Target, the bacterial UPF0250 protein Alvin_2866: MSDQTETLMTFPCRFAVKAMGPAGRGLEAVVVEIVSRHAEGVDETAISVRESRGGKWIAVTLTFEAHSKPQLDAIYQELSAHELVAWAL

Starting binder, a nanobody numbered sequentially along its chain: EVQLVESGGGLVQTGDSLRLSCAASGSTSGIELEAWFRQAPGKQRELVARVTKYGMAYYADFAKVRFTISRDTAKQTVYLQMSSLRPEDTAVYYCAVVKDDDEYWGQGTQVTVSS

Modelled complex:
């Protein structure tokens, strides 16, 4: 079955993808790598990192120009499958 | 400061349908993701389905055909519609949200599917 979910997003748009996972294990690079496989012109300086309570998680946010829902779906599928990613948002 | 209350669990028979609800209260602004997990006795907790604030849903392979996650943003409630239930779906089902880079969990609701 195709993904028939209706979306209110208008493409292209600036989109902020976020992944949460352990600090100090290279999650930042994982996020950049995965997004860059599906998006052109990714600016690595558009990354931000925050630490959760007690340092259990970091939250890595990368903002890029998204062009379609299938592109976003592919990114989320790869992030969700990665062992360092506890949450993909 | 987010409280999650699951409801809708119970004892049902193989082939039945069941809808679980997760009501969020407290400081609910800024919720970025809502999810359902389940944990059978002696097993690790596993993802069932999740939905982002943009409405993008992801399902575990076992759930893709039989389960649907949905959200009522006006009620701050997320649902898990389960159909064609099987004994192997027996588990405690947990609601979780991500807000402000932290995770919050409900207490769980038991689903038991008899043969």
């Amino acid at each position: 079955m195709s993904d028939q979910t209706e979306t209110l997003m208008t493409f292209p748009c600036r989109f902020a993808v976020k992944a949460m996972g352990p600090a100090g294990r290279g999650l930042e690079a994982v996020v950049v790598e995965i997004v860059s496989r599906h998006a052109e012109g990714v600016d690595e300086t558009a990354i931000s990192v925050r630490e959760s309570r007690g340092g259990k998680w970091i939250a890595v946010t990368l903002t890029f120009e998204a062009h379609s829902k299938p592109q976003l779906d592919a990114i989320y599928q790869e992030l969700s499958a990665h062992e360092l990613v506890a949450w993909a948002l | 400061e987010v409280q999650l209350v699951e409801s809708g669990g119970g004892l049902v028979q193989t082939g039945d349908s069941l809808r679980l609800s997760c009501a969020a209260s407290g400081s609910t602004s800024g919720i970025e993701l809502e999810a359902w997990f389940r944990q059978a006795p002696g097993k690790q907790r596993e993802l069932v389905a999740r939905v982002t604030k943009y409405g993008m849903a992801y399902y575990a392979d076992f759930a893709k055909v039989r389960f649907t996650i949905s959200r009522d943003t006006a009620k701050q409630t997320v649902y898990l519609q389960m159909s064609s239930l099987r004994p192997e779906d027996t588990a405690v089902y947990y609601c979780a949200v991500v807000k402000d880079d932290d995770e919050y969990w409900g207490q769980g609701t038991q689903v038991t599917v008899s043969s």

The site spans strands, a helix and a loop of the target. On the strands, target W87 and L89 meet nonpolar side chains from the binder's CDR1 and CDR3 loops. CDR2 lies against target F15 and the helix carrying L72, D73, Y76 and Q77, while acidic binder residues pair with target K18, R53 and K56. Every structure, gain, loss and tie described here is computed rather than measured.

## Trial 1: Y58→M in CDR2

Problem: Is predicted binding gained or reduced with Y58→M?

Solution: Neither; it is about unchanged. The tyrosine hydrogen-bonds to the backbone of target D73 and rests on Y76 and Q77. Methionine gives up that bond and lies against target Q77 and S80, apparently a fair exchange. The starting design remains the current lead.

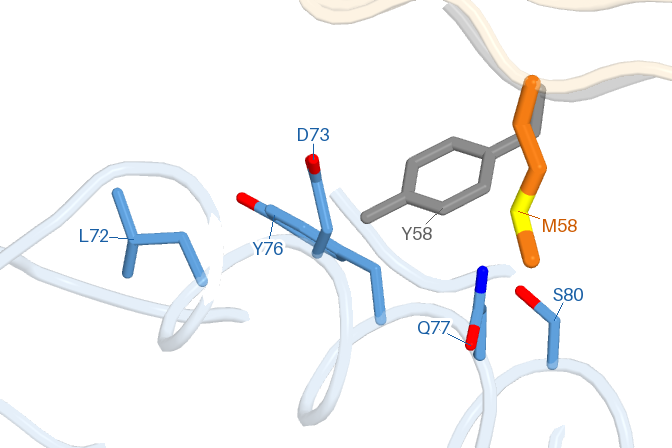
Y58→M, with the old side chain in gray, the new one in orange, and target residues including D73, Y76, Q77 and S80 in blue. Each close-up shows one of several predicted models, with close polar atoms joined by dashes; the description keeps to bonds found in a majority of the models.

## Trial 2: Y54→W in CDR2

Problem: Can the Y54→W variant out-bind the current lead in the model?

Solution: No, it ties. Tyrosine touches target M9 and F15, and tryptophan keeps only F15. Either aromatic ring seems adequate here, and the tyrosine stays.

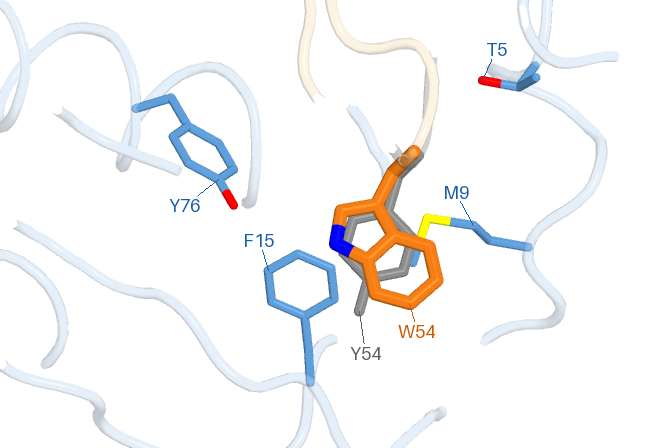
Y54→W near target M9 and F15.

## Trial 3: A35→I in CDR1

Problem: Is the A35→I variant predicted to bind more tightly than the current lead?

Solution: No, less tightly. Both side chains meet target W87, but with isoleucine present, binder T52 loses touch with target L89. The branched side chain probably crowds a space that a methyl group already fills, so alanine stays.

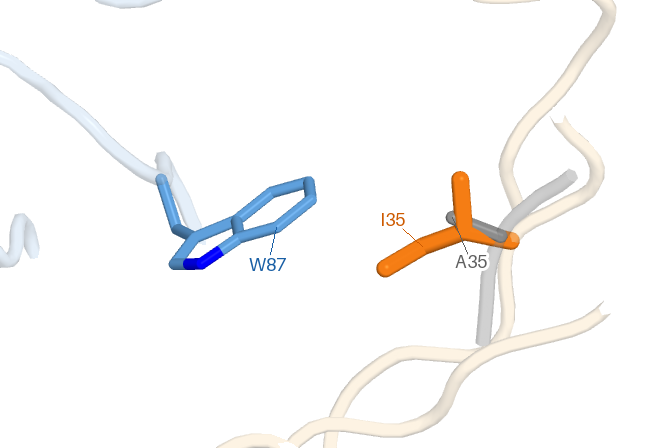
A35→I beside target W87.

## Trial 4: D102→E in CDR3

Problem: Does D102→E give better predicted affinity than the current lead has?

Solution: No, about equal affinity, and the edit is dropped. Aspartate forms a salt bridge with target R53. The longer glutamate still rests against that arginine but hydrogen-bonds to its backbone instead, suggesting that the salt bridge is replaceable.

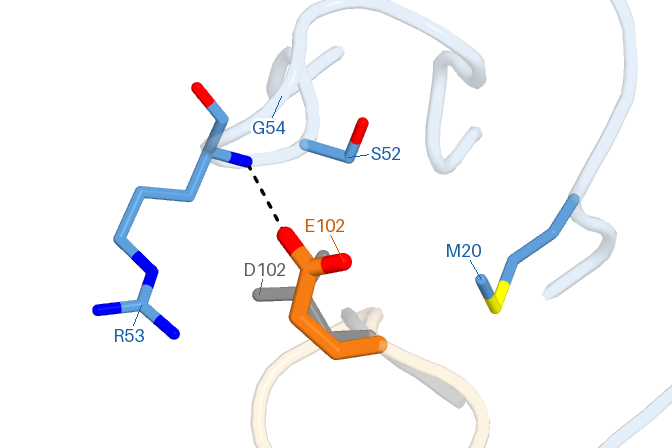
D102→E beside target S52, R53 and G54.

## Trial 5: E103→Y in CDR3

Problem: Is E103→Y expected to hurt the interaction with the target?

Solution: Yes, it likely hurts it. Glutamate makes a salt bridge with target K56 and a hydrogen bond to W87. Tyrosine loses both, lying against target R53, W57 and W87. Binder R50 picks up target Y76, while binder A35 slips off W87. The added ring packing apparently cannot replace the polar bonds, so glutamate stays.

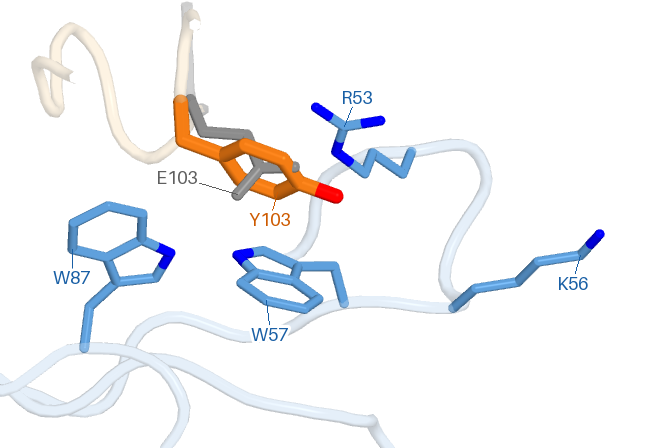
E103→Y among target R53, K56, W57 and W87.

## Trial 6: V98→F in CDR3

Problem: Does the modelled V98→F variant hold on to the target more tightly?

Solution: Seemingly not; its grip loosens. Phenylalanine meets the same target residues as valine, namely M20, W87 and L89, but binder D102 comes away from target R53. The ring may be too bulky for this hydrophobic patch and shift the loop. Valine is retained.

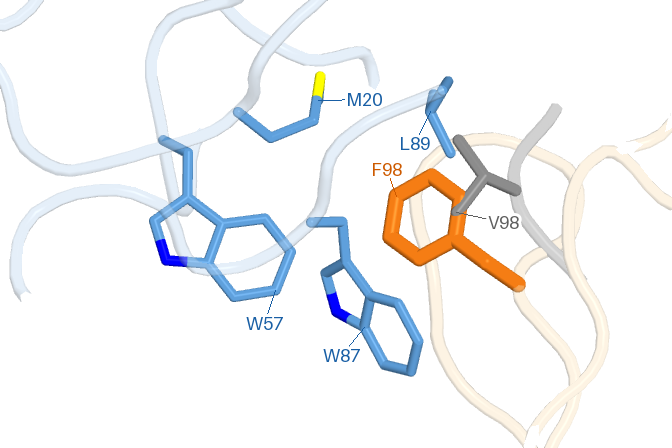
V98→F near target M20, W87 and L89.

## Trial 7: G55→Y in CDR2

Problem: Is computed binding gained or reduced with G55→Y?

Solution: Neither; it stays about level. Glycine has no lasting contact, whereas tyrosine reaches target L8. Binder Y58 gains a hydrogen bond to target D73, and binder A96 meets W87. In exchange, binder T52 leaves target Y76 and L89, and Y58 leaves Q77. These shifts seem to cancel, and glycine stays.

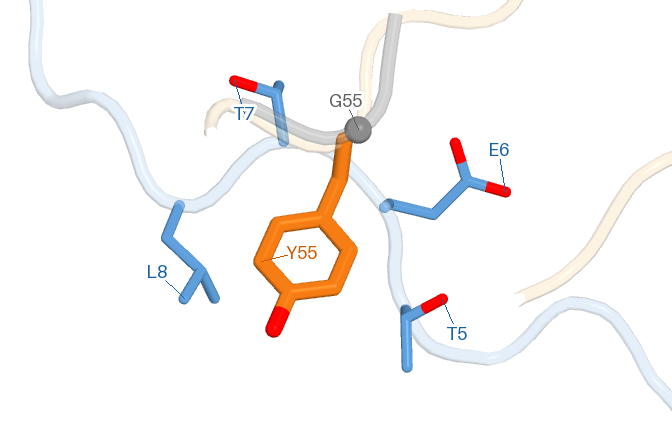
G55→Y near target T5, E6, T7 and L8.

## Trial 8: Y58→H in CDR2

Problem: Is the Y58→H variant predicted to out-bind the current lead?

Solution: No, it ties and is set aside. Like tyrosine, histidine offers a polar ring that hydrogen-bonds to target D73 and rests on Y76, though it misses Q77. Binder A96 gains target W87 as binder T52 loses L89, so little seems to change on balance.

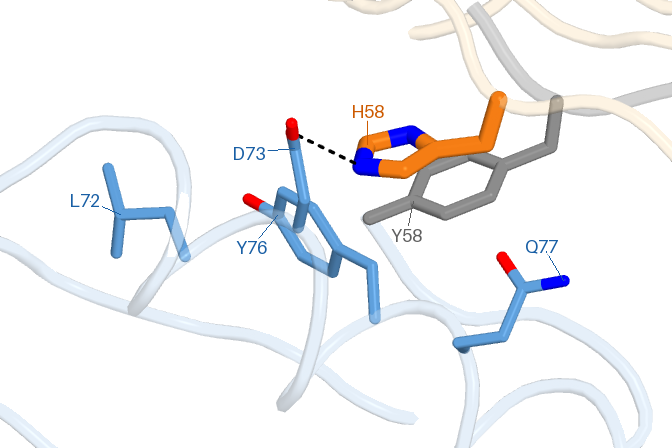
Y58→H near target D73, Y76 and Q77.

## Trial 9: D102→G in CDR3

Problem: Does the D102→G variant bind more tightly than the current lead in the prediction?

Solution: No, far less tightly, and it is discarded. Aspartate sits against target R53, but the glycine variant cannot be placed reliably, so its contacts are unknown. Since glutamate manages without the salt bridge, the cause may be the missing side chain or a more flexible loop.

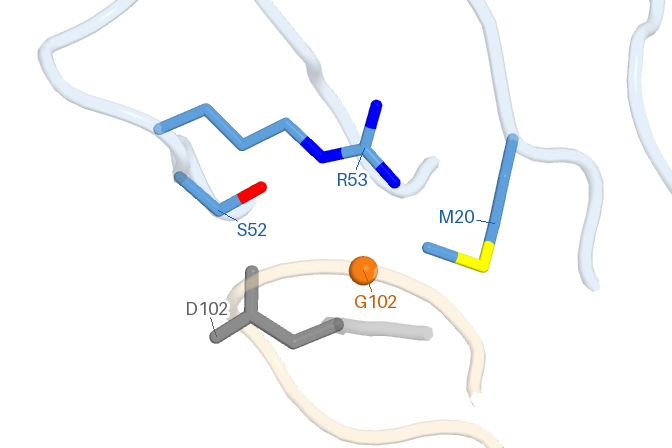
D102→G with target M20, S52 and R53.

## Trial 10: M56→I in CDR2

Problem: Does M56→I improve on the current lead's computed affinity?

Solution: No, affinity is about equal. Methionine lies against target F15, L72 and Y76, and the shorter isoleucine keeps the last two. Nonpolar contact with the helix appears sufficient to hold the level. Methionine remains.

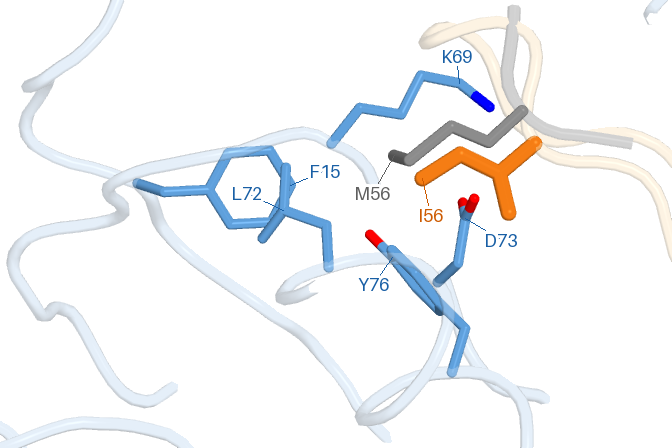
M56→I near target F15, L72 and Y76.

## Trial 11: L33→F in CDR1

Problem: Is L33→F predicted to harm the interaction?

Solution: Yes, it likely does, so leucine stays. Phenylalanine adds target A88 to leucine's contacts with W87 and L89, and binder M56 and A96 gain target K69 and W87, respectively. However, binder E32 and T52 lose target L89, and binder A35 loses W87. The ring plausibly pushes its neighbours off the strand.

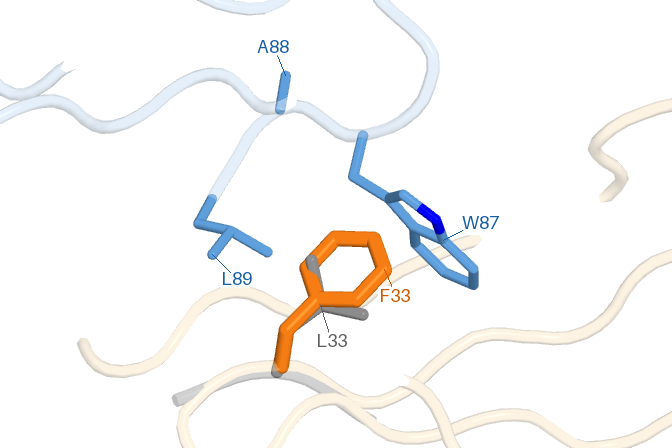
L33→F beside target W87, A88 and L89.

## Trial 12: D101→R in CDR3

Problem: Does the D101→R variant hold the target more tightly in the model?

Solution: Seemingly not; its grip weakens. Aspartate pairs with target K18. Arginine keeps the contact with target A59 and hydrogen-bonds to the E51 backbone, but it loses the salt bridge and brings a positive charge close to target R50. Binder V98 also leaves target M20. Charge mismatch is the likely cause, and aspartate stays.

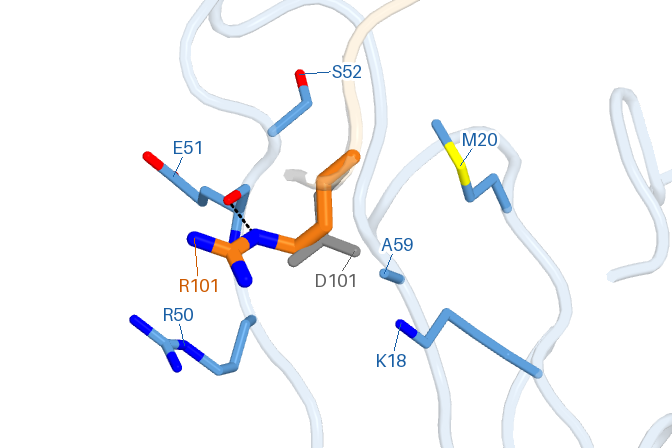
D101→R near target K18, R50, E51 and A59.

## Trial 13: Y58→R in CDR2

Problem: Is predicted binding gained or reduced with Y58→R?

Solution: Neither; it is much the same, and tyrosine stays. Arginine only grazes tyrosine's partners, target D73, Y76 and Q77. Binder T52 loses target Y76, while binder E103 gains W57. With three different replacements tying, position 58 looks tolerant.

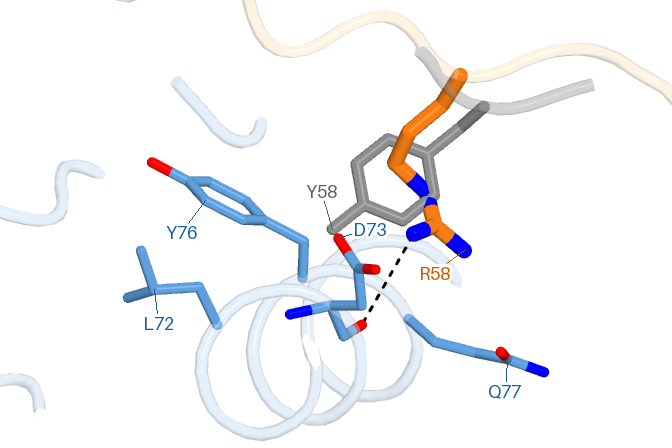
Y58→R near target D73, Y76 and Q77.

## Trial 14: L33→G in CDR1

Problem: Can the L33→G variant out-bind the current lead in the prediction?

Solution: Yes, it can, and it becomes the current lead. Leucine presses on target W87 and L89, while glycine scarcely reaches L89. Binder A96 gains target W87, although binder W105 loses it and binder E32 leaves L89. The contacts alone do not explain the gain. Given the setback with phenylalanine, less bulk may let the surfaces settle together.

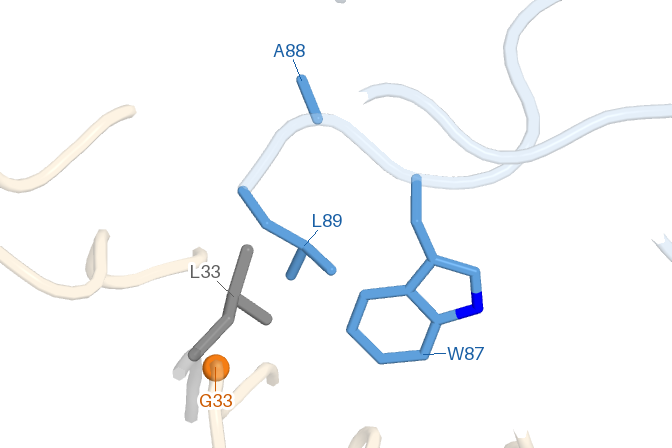
L33→G beside target W87, A88 and L89.

## Trial 15: M56→F in CDR2

Problem: Is the M56→F variant expected to bind more tightly than the current lead?

Solution: Yes, more tightly, and the edit joins L33→G in the current lead. In this background methionine touches target L72 and Y76. Phenylalanine extends that contact to K69 and D73, and the backbone of binder A57 gains a hydrogen bond to target Q77. A broad ring probably covers this helix face better than methionine or isoleucine can.

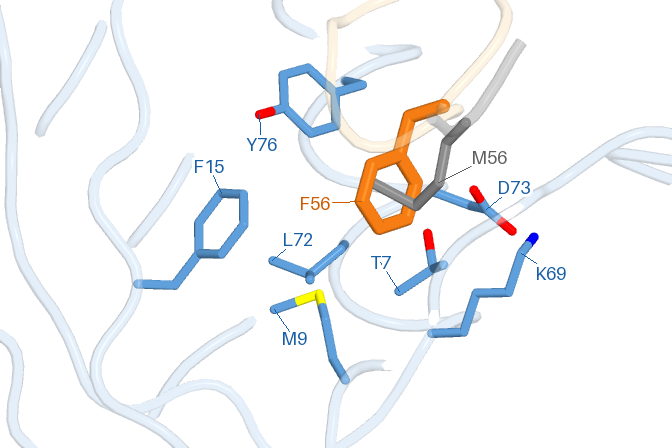
M56→F near target K69, L72, D73 and Y76.

## Trial 16: E34→S in CDR1

Problem: Does E34→S give better predicted affinity than the current lead has?

Solution: Yes, better affinity, so it is carried forward too. Both glutamate and serine merely brush target W87, and the only new contact is between binder Y58 and target A81. The effect is probably indirect, perhaps from removing bulk or charge near a hydrophobic patch.

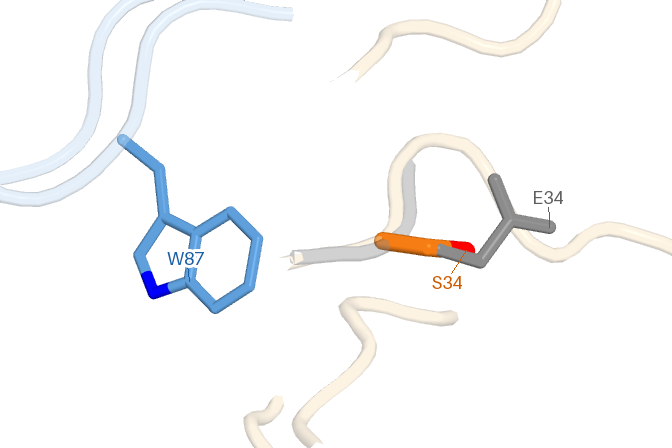
E34→S near target W87.

## Trial 17: D102→I in CDR3

Problem: Is D102→I expected to hurt the interaction?

Solution: No, it probably stays about the same, and aspartate is kept. In the current lead, aspartate holds target R53 through a salt bridge and a backbone hydrogen bond. Isoleucine hardly reaches it, and binder E103 loses its bonds to target K56 and W57. The contacts do not account for the tie, but it fits the idea that position 102 needs a side chain more than a charge.

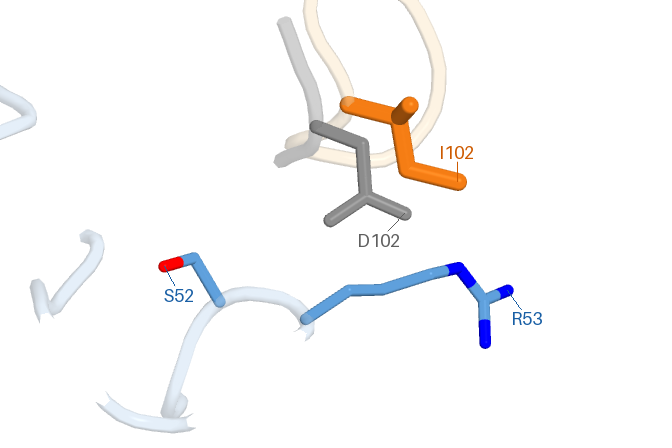
D102→I beside target S52 and R53.

## What the target wants

The best design overall carries L33→G + E34→S + M56→F. It is predicted to bind far better than the start, with a confidently modelled interface.

Final sequence: EVQLVESGGGLVQTGDSLRLSCAASGSTSGIEGSAWFRQAPGKQRELVARVTKYGFAYYADFAKVRFTISRDTAKQTVYLQMSSLRPEDTAVYYCAVVKDDDEYWGQGTQVTVSS

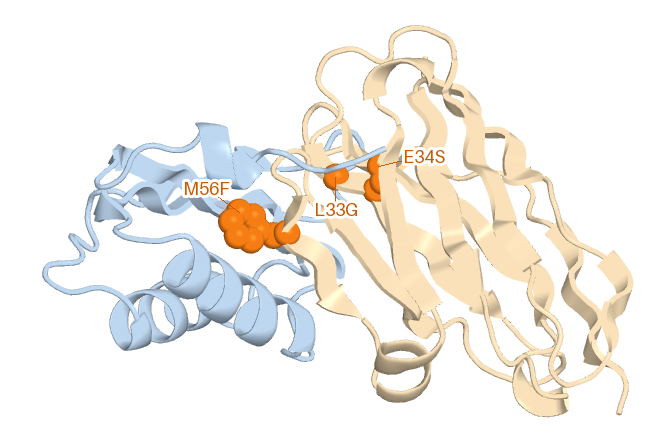
The whole final complex, with the target in pale blue, the binder in pale orange and the side chains that differ from the start as orange spheres.

Around target M20, W87 and L89, the predictions favor compact side chains. Binder A35, A96 and V98 cover this patch, with glycine at 33 and serine at 34 nearby. Avoid adding bulk at 33, 35 or 98.

On the target helix from K69 to Y76, the predictions favor an aromatic ring at binder position 56, supported by T52 and the A57 backbone bond to target Q77. Binder position 54 accepts tyrosine or tryptophan against target F15. Position 58 tolerates varied chemistry, and tyrosine at 55 brings no predicted benefit.

Facing the target's basic residues, the predictions favor keeping the binder's acids: E32 toward target K18, D101 toward target K18 and R50, and E103 toward target K56, W57 and W87. Avoid arginine at 101 and tyrosine at 103. Binder position 102, beside target R53, accepts aspartate, glutamate or isoleucine, but glycine there is strongly disfavored.